The target was an ArsR/SmtB family transcription factor from Streptomyces.

Target sequence: MRPEAAIPDDDLQVFLKALASTTRQKLYSHFADGEELTVGEVAERAGLGPSTTSEHLAVLRRGGLLQSTRTGKLVRYRADQEGIAELLDQLHSYLLSPSEPLSPSEPQDTRASQS

Starting binder sequence: SSEENAERAKRLLESFTKFFRRIRKVADPEVTEELKKLFKFLLMLARILAGGGDKEFQKAEARALKEIEEAR

This is the structural model for those sequences.
Amino acid sequence: MRPEAAIPDDDLQVFLKALASTTRQKLYSHFADGEELTVGEVAERAGLGPSTTSEHLAVLRRGGLLQSTRTGKLVRYRADQEGIAELLDQLHSYLLSPSEPLSPSEPQDTRASQS
Amino acid sequence: SSEENAERAKRLLESFTKFFRRIRKVADPEVTEELKKLFKFLLMLARILAGGGDKEFQKAEARALKEIEEAR
């Protein structure tokens, strides 16, 4: 039985939640070229209402994929390259790290020789 | 730093593609469709990290996307 390493930690779970919506993935793609966009601009491109768009952008920001800046009453979003790098490194370590003593000489968890 | 990010992005892209191949071998069709969405999104994140302009990354990205889209 795998240890908790088979269940992503909290940062990765927030990230994976952000990815669980096809709508959120498509919406995020509008930032792929480095554009900085307001809620209204994203809503227009995505064909969504402003309130729904704002909720998706908030999820993406909390997930580390967007950063925002405020000028007056206007909030603009853009891709967060540092957040992306950290999340991809975490995902890489979780998924592809060799280490995990998932089953050193056991593995356990019902180690019975790990089969 | 932008060169470092491009190299980092290329390594991540290769690792994610290897992982996609492993998981796809055991996934049923419904899971495979969700995996394609996830990995296409991961590749897009790697592209953003690379910052554009790196031709080796662009070639690697194109190959990875083709493999993911052609997966049953």
């Amino acid at each position: 039985m795998r240890p908790e390493a088979a269940i992503p930690d909290d940062d990765l779970q927030v990230f994976l939640k952000a990815l669980a919506s096809t709508t959120r993935q498509k919406l995020y793609s509008h930032f792929a070229d480095g554009e900085e966009l307001t809620v209204g601009e994203v809503a227009e491109r995505a064909g969504l209402g402003p309130s729904t768009t704002s909720e998706h952008l908030a999820v993406l920001r909390r997930g580390g994929l967007l950063q925002s800046t405020r000028t007056g009453k206007l909030v603009r979003y853009r891709a967060d390259q540092e957040g992306i790098a950290e999340l991809l490194d975490q995902l890489h370590s979780y998924l592809l790290s060799p280490s995990e003593p998932l089953s050193p000489s056991e593995p356990q968890d019902t180690r019975a020789s790990q089969s | 730093s932008s060169e470092e990010n491009a190299e980092r992005a290329k390594r991540l892209l290769e690792s994610f593609t290897k992982f996609f191949r492993r998981i796809r071998k055991v996934a049923d069709p419904e899971v495979t469709e969700e995996l394609k969405k996830l990995f296409k999104f991961l590749l897009m994140l790697a592209r953003i990290l690379a910052g554009g302009g790196d031709k080796e990354f662009q070639k690697a990205e194109a190959r990875a996307l083709k493999e993911i889209e052609e997966a049953r």

Every structure and every judgment about binding here came from computation, not from experiment.

## Variant 1

Swapping both Leu45 and Leu49 to Phe gave a binder that ranked worse than the starting design. Leu45 had nestled among the target's Phe15, Tyr28, Leu65, Ile84 and Leu88, while Leu49 rested on target Ala85. The variant could not be placed reliably, perhaps because the rings crowded this face of the binder's second helix.

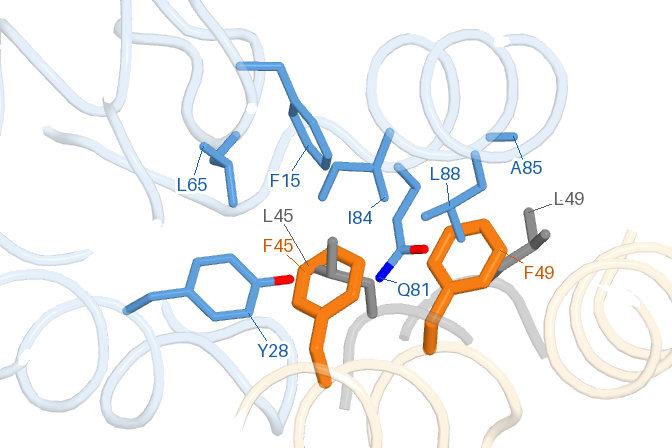
Leu45 and Leu49 to Phe near target Phe15, Tyr28, Ile84 and Ala85, with old side chains gray, new ones orange and target residues blue. Throughout, dashed lines are the polar contacts of just the one model drawn; the text counts only contacts that most of the models share.

## Variant 2

With Leu49 to Val alone, the binder was predicted to bind more tightly. Valine kept the contact with target Ala85, added Ile84 and made a backbone hydrogen bond to Gln81. The shorter side chain probably let the end of the helix settle closer. This variant became the current lead.

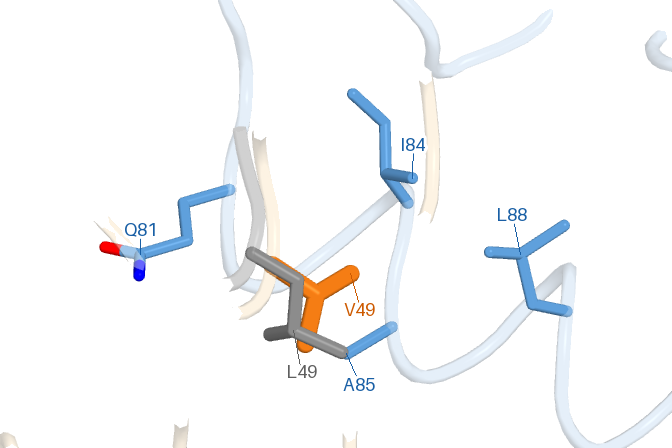
Leu49 to Val beside target Gln81, Ile84, Ala85 and Leu88.

## Variant 3

Arg8 to His, in the binder's first helix, improved the modelled interface. Arginine had touched target Ala85 and formed a salt bridge with Asp89, whereas histidine lay against Asp89 and hydrogen-bonded to it. A compact polar partner apparently sufficed for this acid, and the swap was kept.

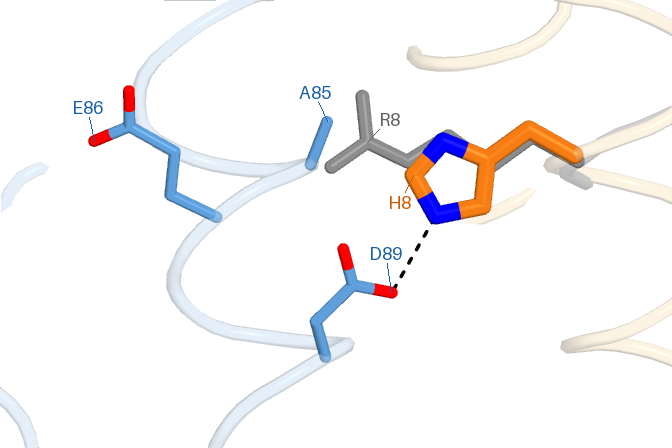
Arg8 to His with target Ala85, Glu86 and Asp89.

## Variant 4

Changing Gly52 to Pro in a binder loop made the design rank worse. Neither residue had lasting contact with the target, so the contacts offered no explanation. Proline restricts the backbone far more than glycine does and may have strained the turn after the second helix.

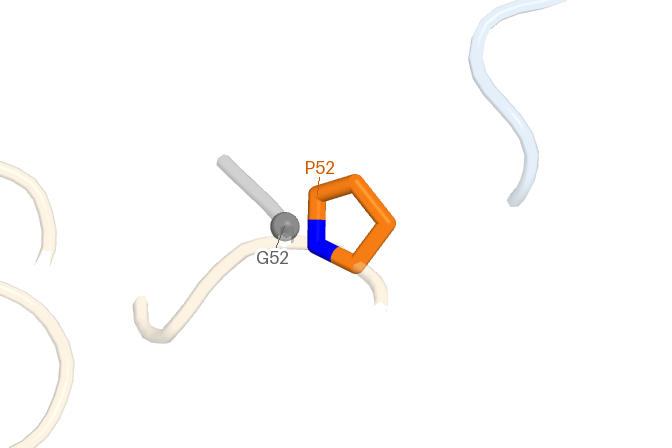
Gly52 to Pro, with no target residue near enough to show.

## Variant 5

After Ala46 to Gln in the second helix, predicted binding was weaker. Both side chains only grazed target Leu88. Elsewhere, binder Ser15 gained a hydrogen bond to target His92, but binder Ile48 lost its contact with target Ile84. A swap at the rim thus seemed able to disturb the hydrophobic fit nearby.

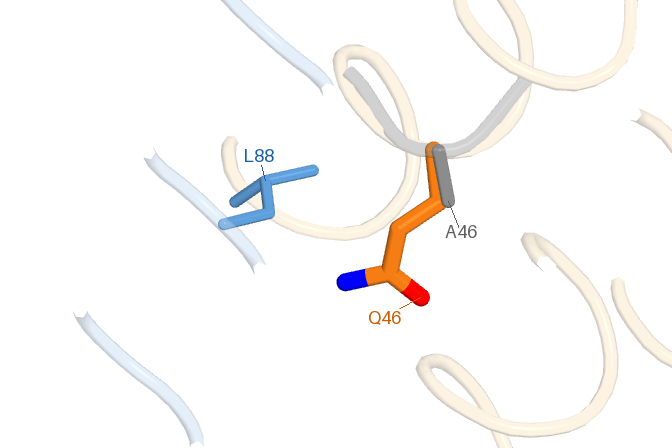
Ala46 to Gln next to target Leu88.

## Variant 6

Leu12 to Ile, Leu42 to Phe and Ala46 to Lys together ranked far worse. In the current lead, binder Leu12 and Leu42 met target Leu88 and Leu91, respectively, with binder Ala46 at the fringe of that patch. The variant had no dependable binding geometry, so altered branching, extra bulk and new charge all remained possible causes.

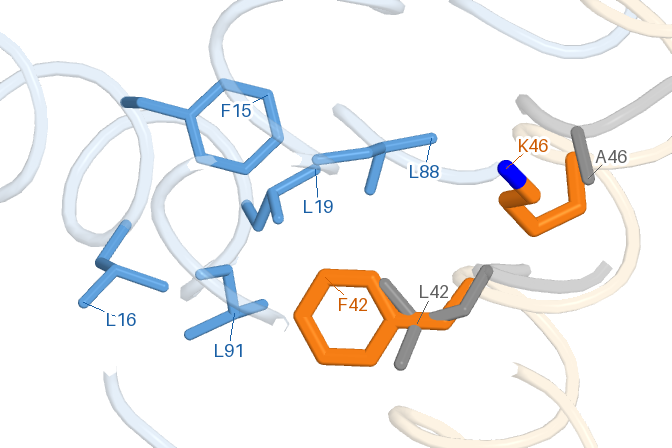
Leu42 to Phe and Ala46 to Lys near target Leu19, Leu88 and Leu91.

## Variant 7

The modelled interface deteriorated sharply with Arg47 to Leu in the second helix. Arginine had brushed target Ala32 and Asp33, while leucine made no stable contact, and neighbouring binder Ile48 lost touch with target Ile84. Even a loosely placed positive charge may have been useful beside the acidic Asp33.

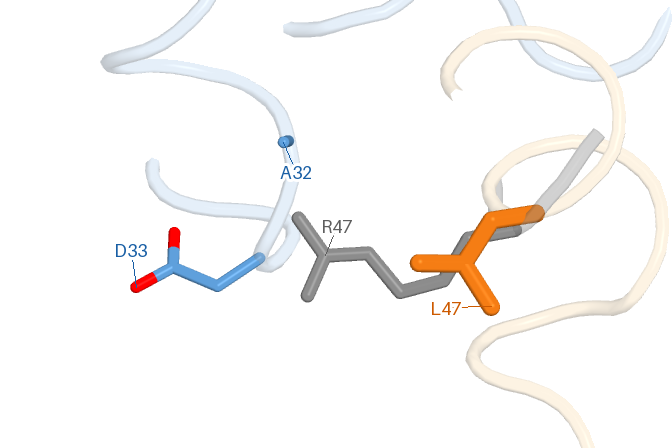
Arg47 to Leu alongside target Ala32 and Asp33.

## Variant 8

A variant pairing Leu38 to Tyr with Ile48 to Glu was predicted to bind much more weakly. Binder Leu38 had only skimmed target Leu19, but Ile48 had sat among target Tyr28, Ala32, Ala79, Gln81 and Ile84. No trustworthy complex emerged. Burying a charge at that largely nonpolar site was the likelier problem, although the swaps were not tested separately.

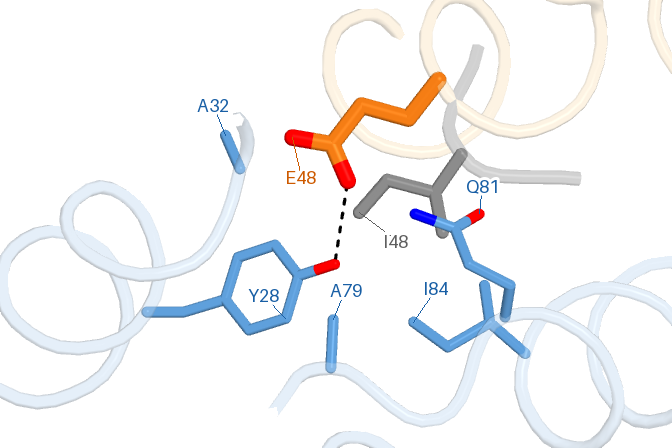
Ile48 to Glu among target Tyr28, Ala32, Ala79, Gln81 and Ile84.

## Variant 9

Combining Phe19 to Ile with Ile48 to Val produced a design that ranked better. Binder Ile19 covered target Leu95 and Leu96, as phenylalanine had. Val48 gave up target Tyr28 and Ala79 but retained Ala32, Ile84 and Gln81, including the backbone hydrogen bond.

Meanwhile, binder His8 reached target Ala85, and binder Ser15 settled against target His92 with a hydrogen bond. Smaller hydrophobic residues may have helped the first helix seat itself, though neither swap could be credited alone. Both passed into the current lead.

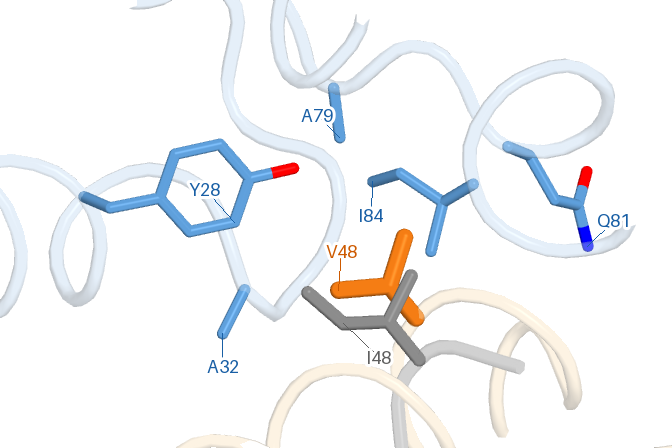
Ile48 to Val with target Tyr28, Ala32, Ala79, Gln81 and Ile84.

## Variant 10

Asn5 to Arg, Thr32 to Leu and Leu65 to Arg, made together in the binder, weakened predicted binding. Where Asn5 had scarcely reached target Gln81, Arg5 leaned on it and formed a salt bridge with Glu82. The other two positions stayed off the interface. Binder Leu12 gained target His92, but His8 lost target Ala85, and Val48 no longer fitted against target Gln81 and Ile84. The new salt bridge apparently did not make up for the losses.

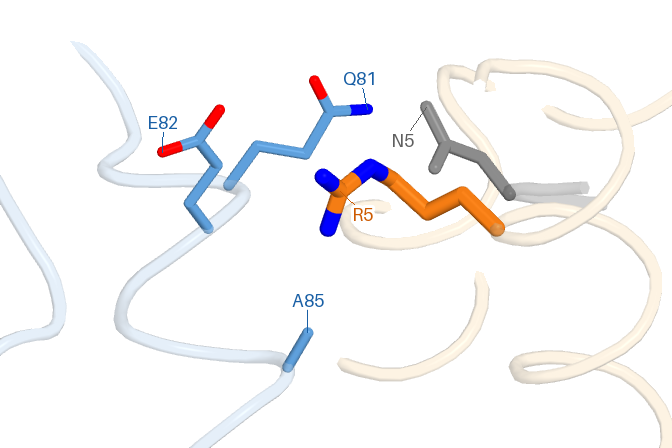
Asn5 to Arg near target Gln81, Glu82 and Ala85.

## Variant 11

With Leu12 to Val, Arg22 to Phe and Ala46 to His, the binder ranked far worse. Position 12 shifted from target Leu88 to His92, His46 moved against Leu88, and position 22 lost its faint touch on target Leu96. Binder Phe16 gained target Leu95, but a salt bridge that the current lead made between its Arg47 and target Asp33 disappeared. Binder His8 and Val48 also loosened from target Ala85 and Gln81, suggesting a broad shift in fit.

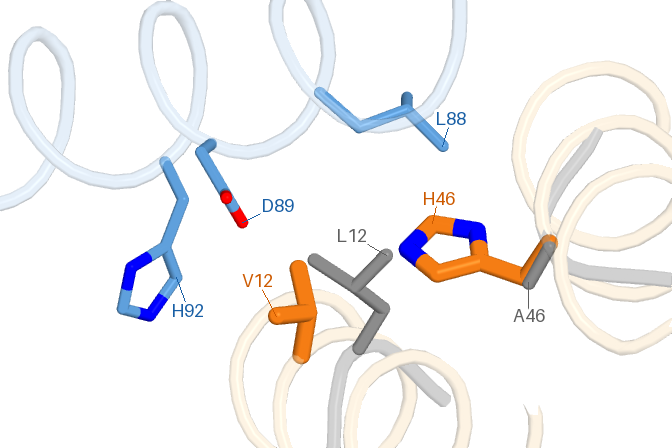
Leu12 to Val and Ala46 to His facing target Leu88, Asp89 and His92.

## Variant 12

His8 to Tyr, Leu12 to Met and Leu42 to Met caused a large deterioration in the modelled interface. Tyr8 preserved histidine's contacts and added a hydrogen bond to the backbone of target Ala85, and Met12 stayed on target Leu88. However, Met42 only brushed target Leu19, Leu88 and Leu91, where leucine had sat firmly on Leu91. Binder Phe16 and Val48 also slipped from target His92 and Gln81. The flexible methionines may have supported the interface less well.

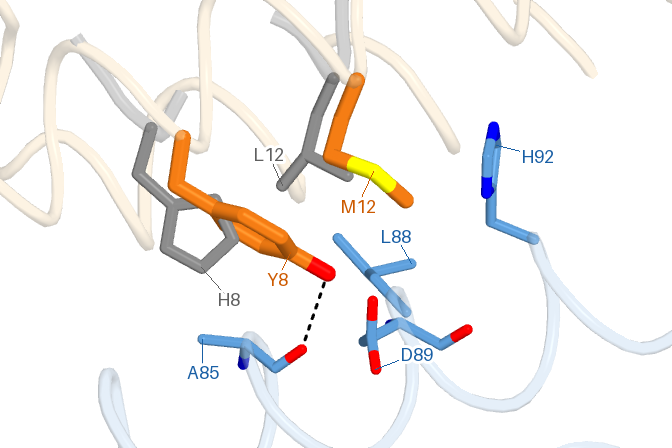
His8 to Tyr and Leu12 to Met by target Ala85, Leu88, Asp89 and His92.

## Variant 13

Returning His8 to Arg while swapping Lys37 to Arg left the ranking about the same. Arg8 kept target Ala85 and replaced the hydrogen bond to Asp89 with a salt bridge. Binder position 37 stayed peripheral, grazing target Thr22 as well as Gln25. Histidine's earlier advantage may have depended on its surroundings or been offset by the second swap. The current lead kept His8 and Lys37.

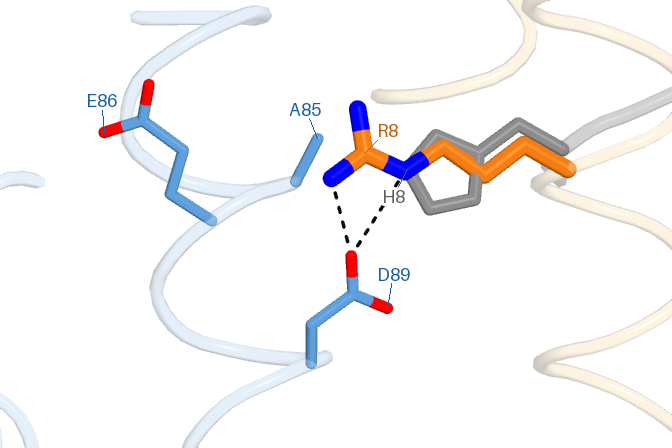
His8 to Arg opposite target Ala85, Glu86 and Asp89.

## Variant 14

The Val48 to Trp variant was predicted to bind far more weakly. Valine had fitted against target Ala32, Gln81 and Ile84, with its backbone close enough to hydrogen-bond to Gln81. With tryptophan, the binder found no convincing position. A site that accepted isoleucine and valine probably lacked room for an indole ring.

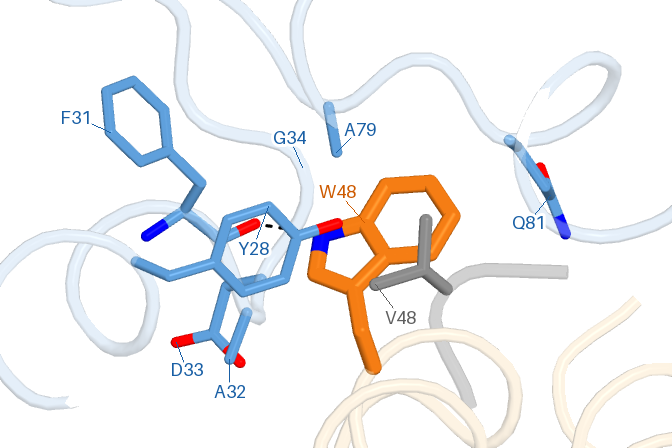
Val48 to Trp amid target Tyr28, Phe31, Ala32, Ala79 and Gln81.

## Variant 15

Leu45 to Ile plus Ala46 to Asn ranked far below the current lead. Ile45 kept target Leu88 and picked up Leu19, but let go of Phe15, Tyr28, Leu65 and Ile84. Binder Phe41 also lost target Leu65, and the salt bridge from binder Arg47 broke, although Asn46 now pressed on target Leu88 and binder Leu12 gained target His92. Isoleucine branches nearer the backbone than leucine and may have filled the pocket poorly, but Asn46 could have contributed.

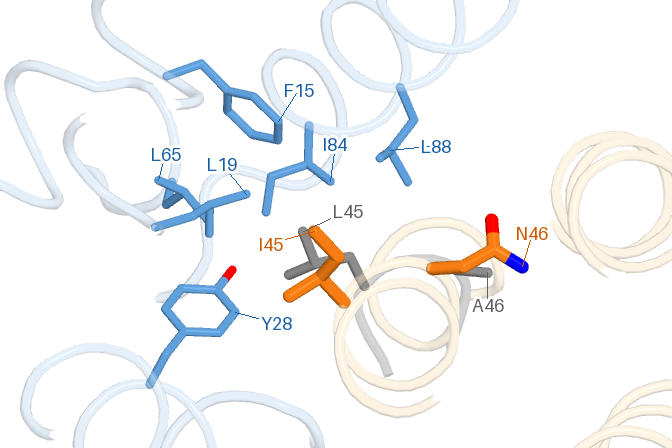
Leu45 to Ile and Ala46 to Asn with target Phe15, Leu19, Tyr28, Leu65, Ile84 and Leu88.

## Variant 16

Swapping Phe41 to Tyr in the second helix made the modelled interface much worse. The ring still met target Leu19, Gln25 and Tyr28 but lost Leu65, and binder His8 parted from target Ala85. Tyrosine adds only a hydroxyl, which suggested that this site had little room or hydrogen-bonding support for a polar tip.

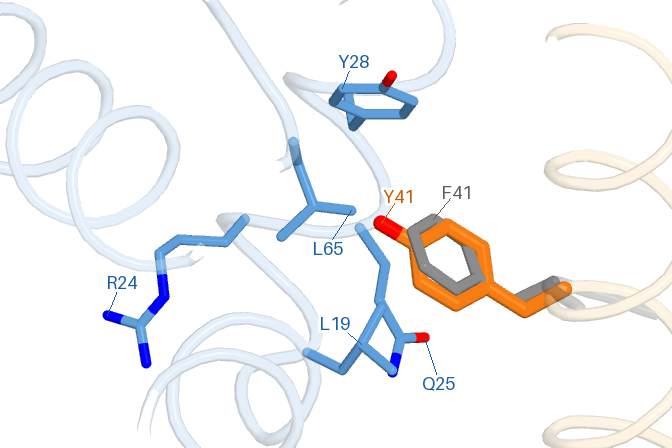
Phe41 to Tyr among target Leu19, Gln25, Tyr28 and Leu65.

## Variant 17

Arg22 to Ile, in the first helix, left predicted binding essentially unchanged. Arginine's glancing contact with target Leu96 vanished, so it was probably dispensable. Binder His8 also eased off target Ala85, and Val48 off target Gln81 and Ile84, showing that such losses did not always lower the ranking. The swap was not kept.

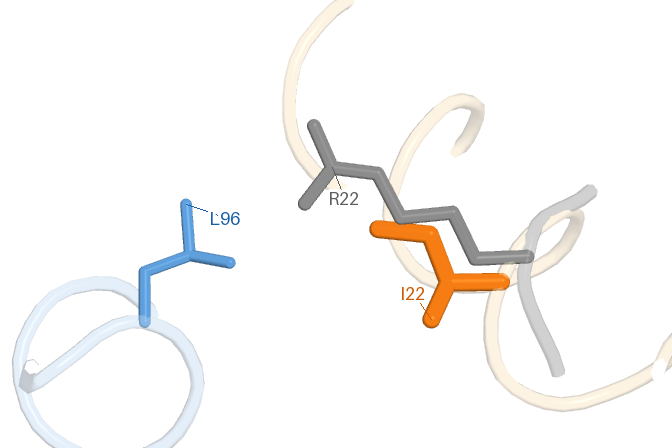
Arg22 to Ile near target Leu96.

## Variant 18

With Met44 to Leu in the second helix, the design ranked roughly level with the current lead. Leucine held on to target Ser29 and Ala32 but did not reach Tyr28 as methionine had. Either hydrophobic side chain seemed adequate, and the binder retained Met44.

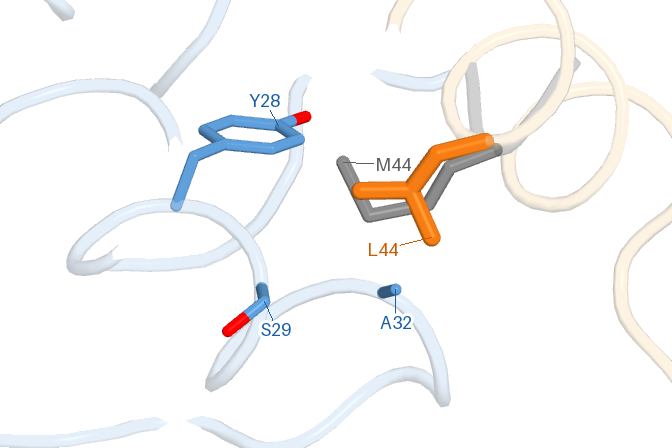
Met44 to Leu beside target Tyr28, Ser29 and Ala32.

## Variant 19

A binder carrying Thr32 to Leu, Leu43 to Val and Ala46 to Met was predicted to bind more tightly. The contacts did not explain why. Binder positions 32 and 43 remained away from the target, and Met46, like alanine, only skimmed target Leu88. Binder Phe16, Leu42 and Met44 even lost their respective contacts with target Leu88, Leu91 and Tyr28. The swaps may have adjusted how the binder's own helices fitted together, and all three were carried forward.

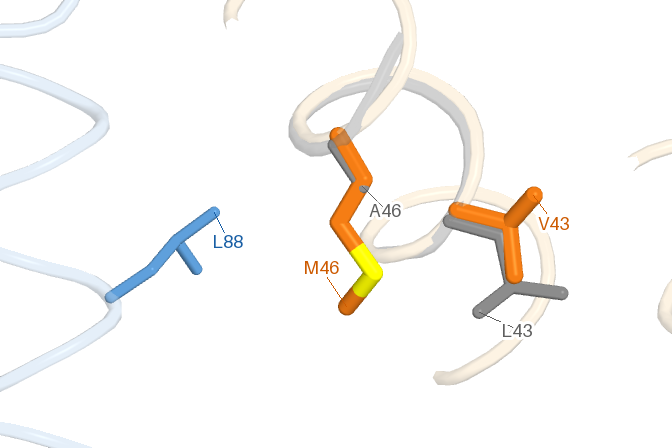
Ala46 to Met and Leu43 to Val near target Leu88.

## What the predictions favored

Variant 19 was the best design overall and ranked far better than the start, with a confidently modelled interface. It carried Arg8 to His, Phe19 to Ile, Thr32 to Leu, Leu43 to Val, Ala46 to Met, Ile48 to Val and Leu49 to Val.

Final binder sequence: SSEENAEHAKRLLESFTKIFRRIRKVADPEVLEELKKLFKFLVMLMRVVAGGGDKEFQKAEARALKEIEEAR

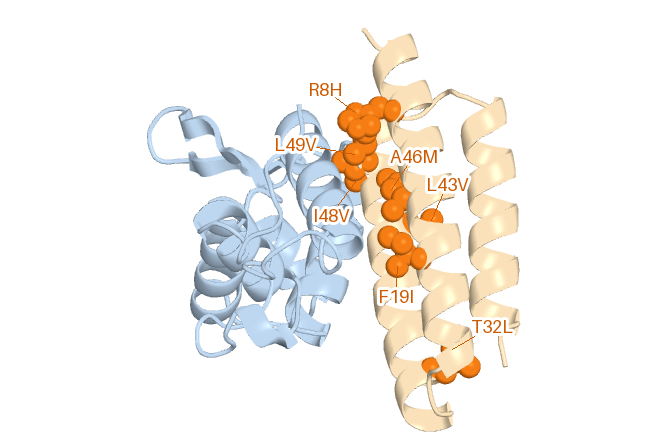
The final complex, with the target pale blue, the binder pale orange and side chains that differ from the start as orange spheres.

The predictions favored a closely fitted hydrophobic face on the binder's second helix. Phe41 and Leu45 filled the patch around target Tyr28 and Leu65, while valines at 48 and 49 lay against target Ile84 and made backbone hydrogen bonds to Gln81. Position 44 accepted methionine or leucine. On the first helix, nonpolar Leu12, Phe16 and Ile19 followed the target's surface from Leu88 to Leu96, with the small Ser15 beside target His92.

At the edges, the predictions favored partners for the target's acids: histidine or arginine at binder position 8 for Asp89, and arginine at 47 for Asp33. They disfavored a hydroxyl on the binder's Phe41 ring, tryptophan at 48, proline at 52 and glutamine at 46. Replacing Leu12, Leu42 or Leu45, or putting a charge at 48, also fared poorly, though only ever alongside other swaps. In the modelled core, side chains of matching size and shape appeared to matter more than added bulk.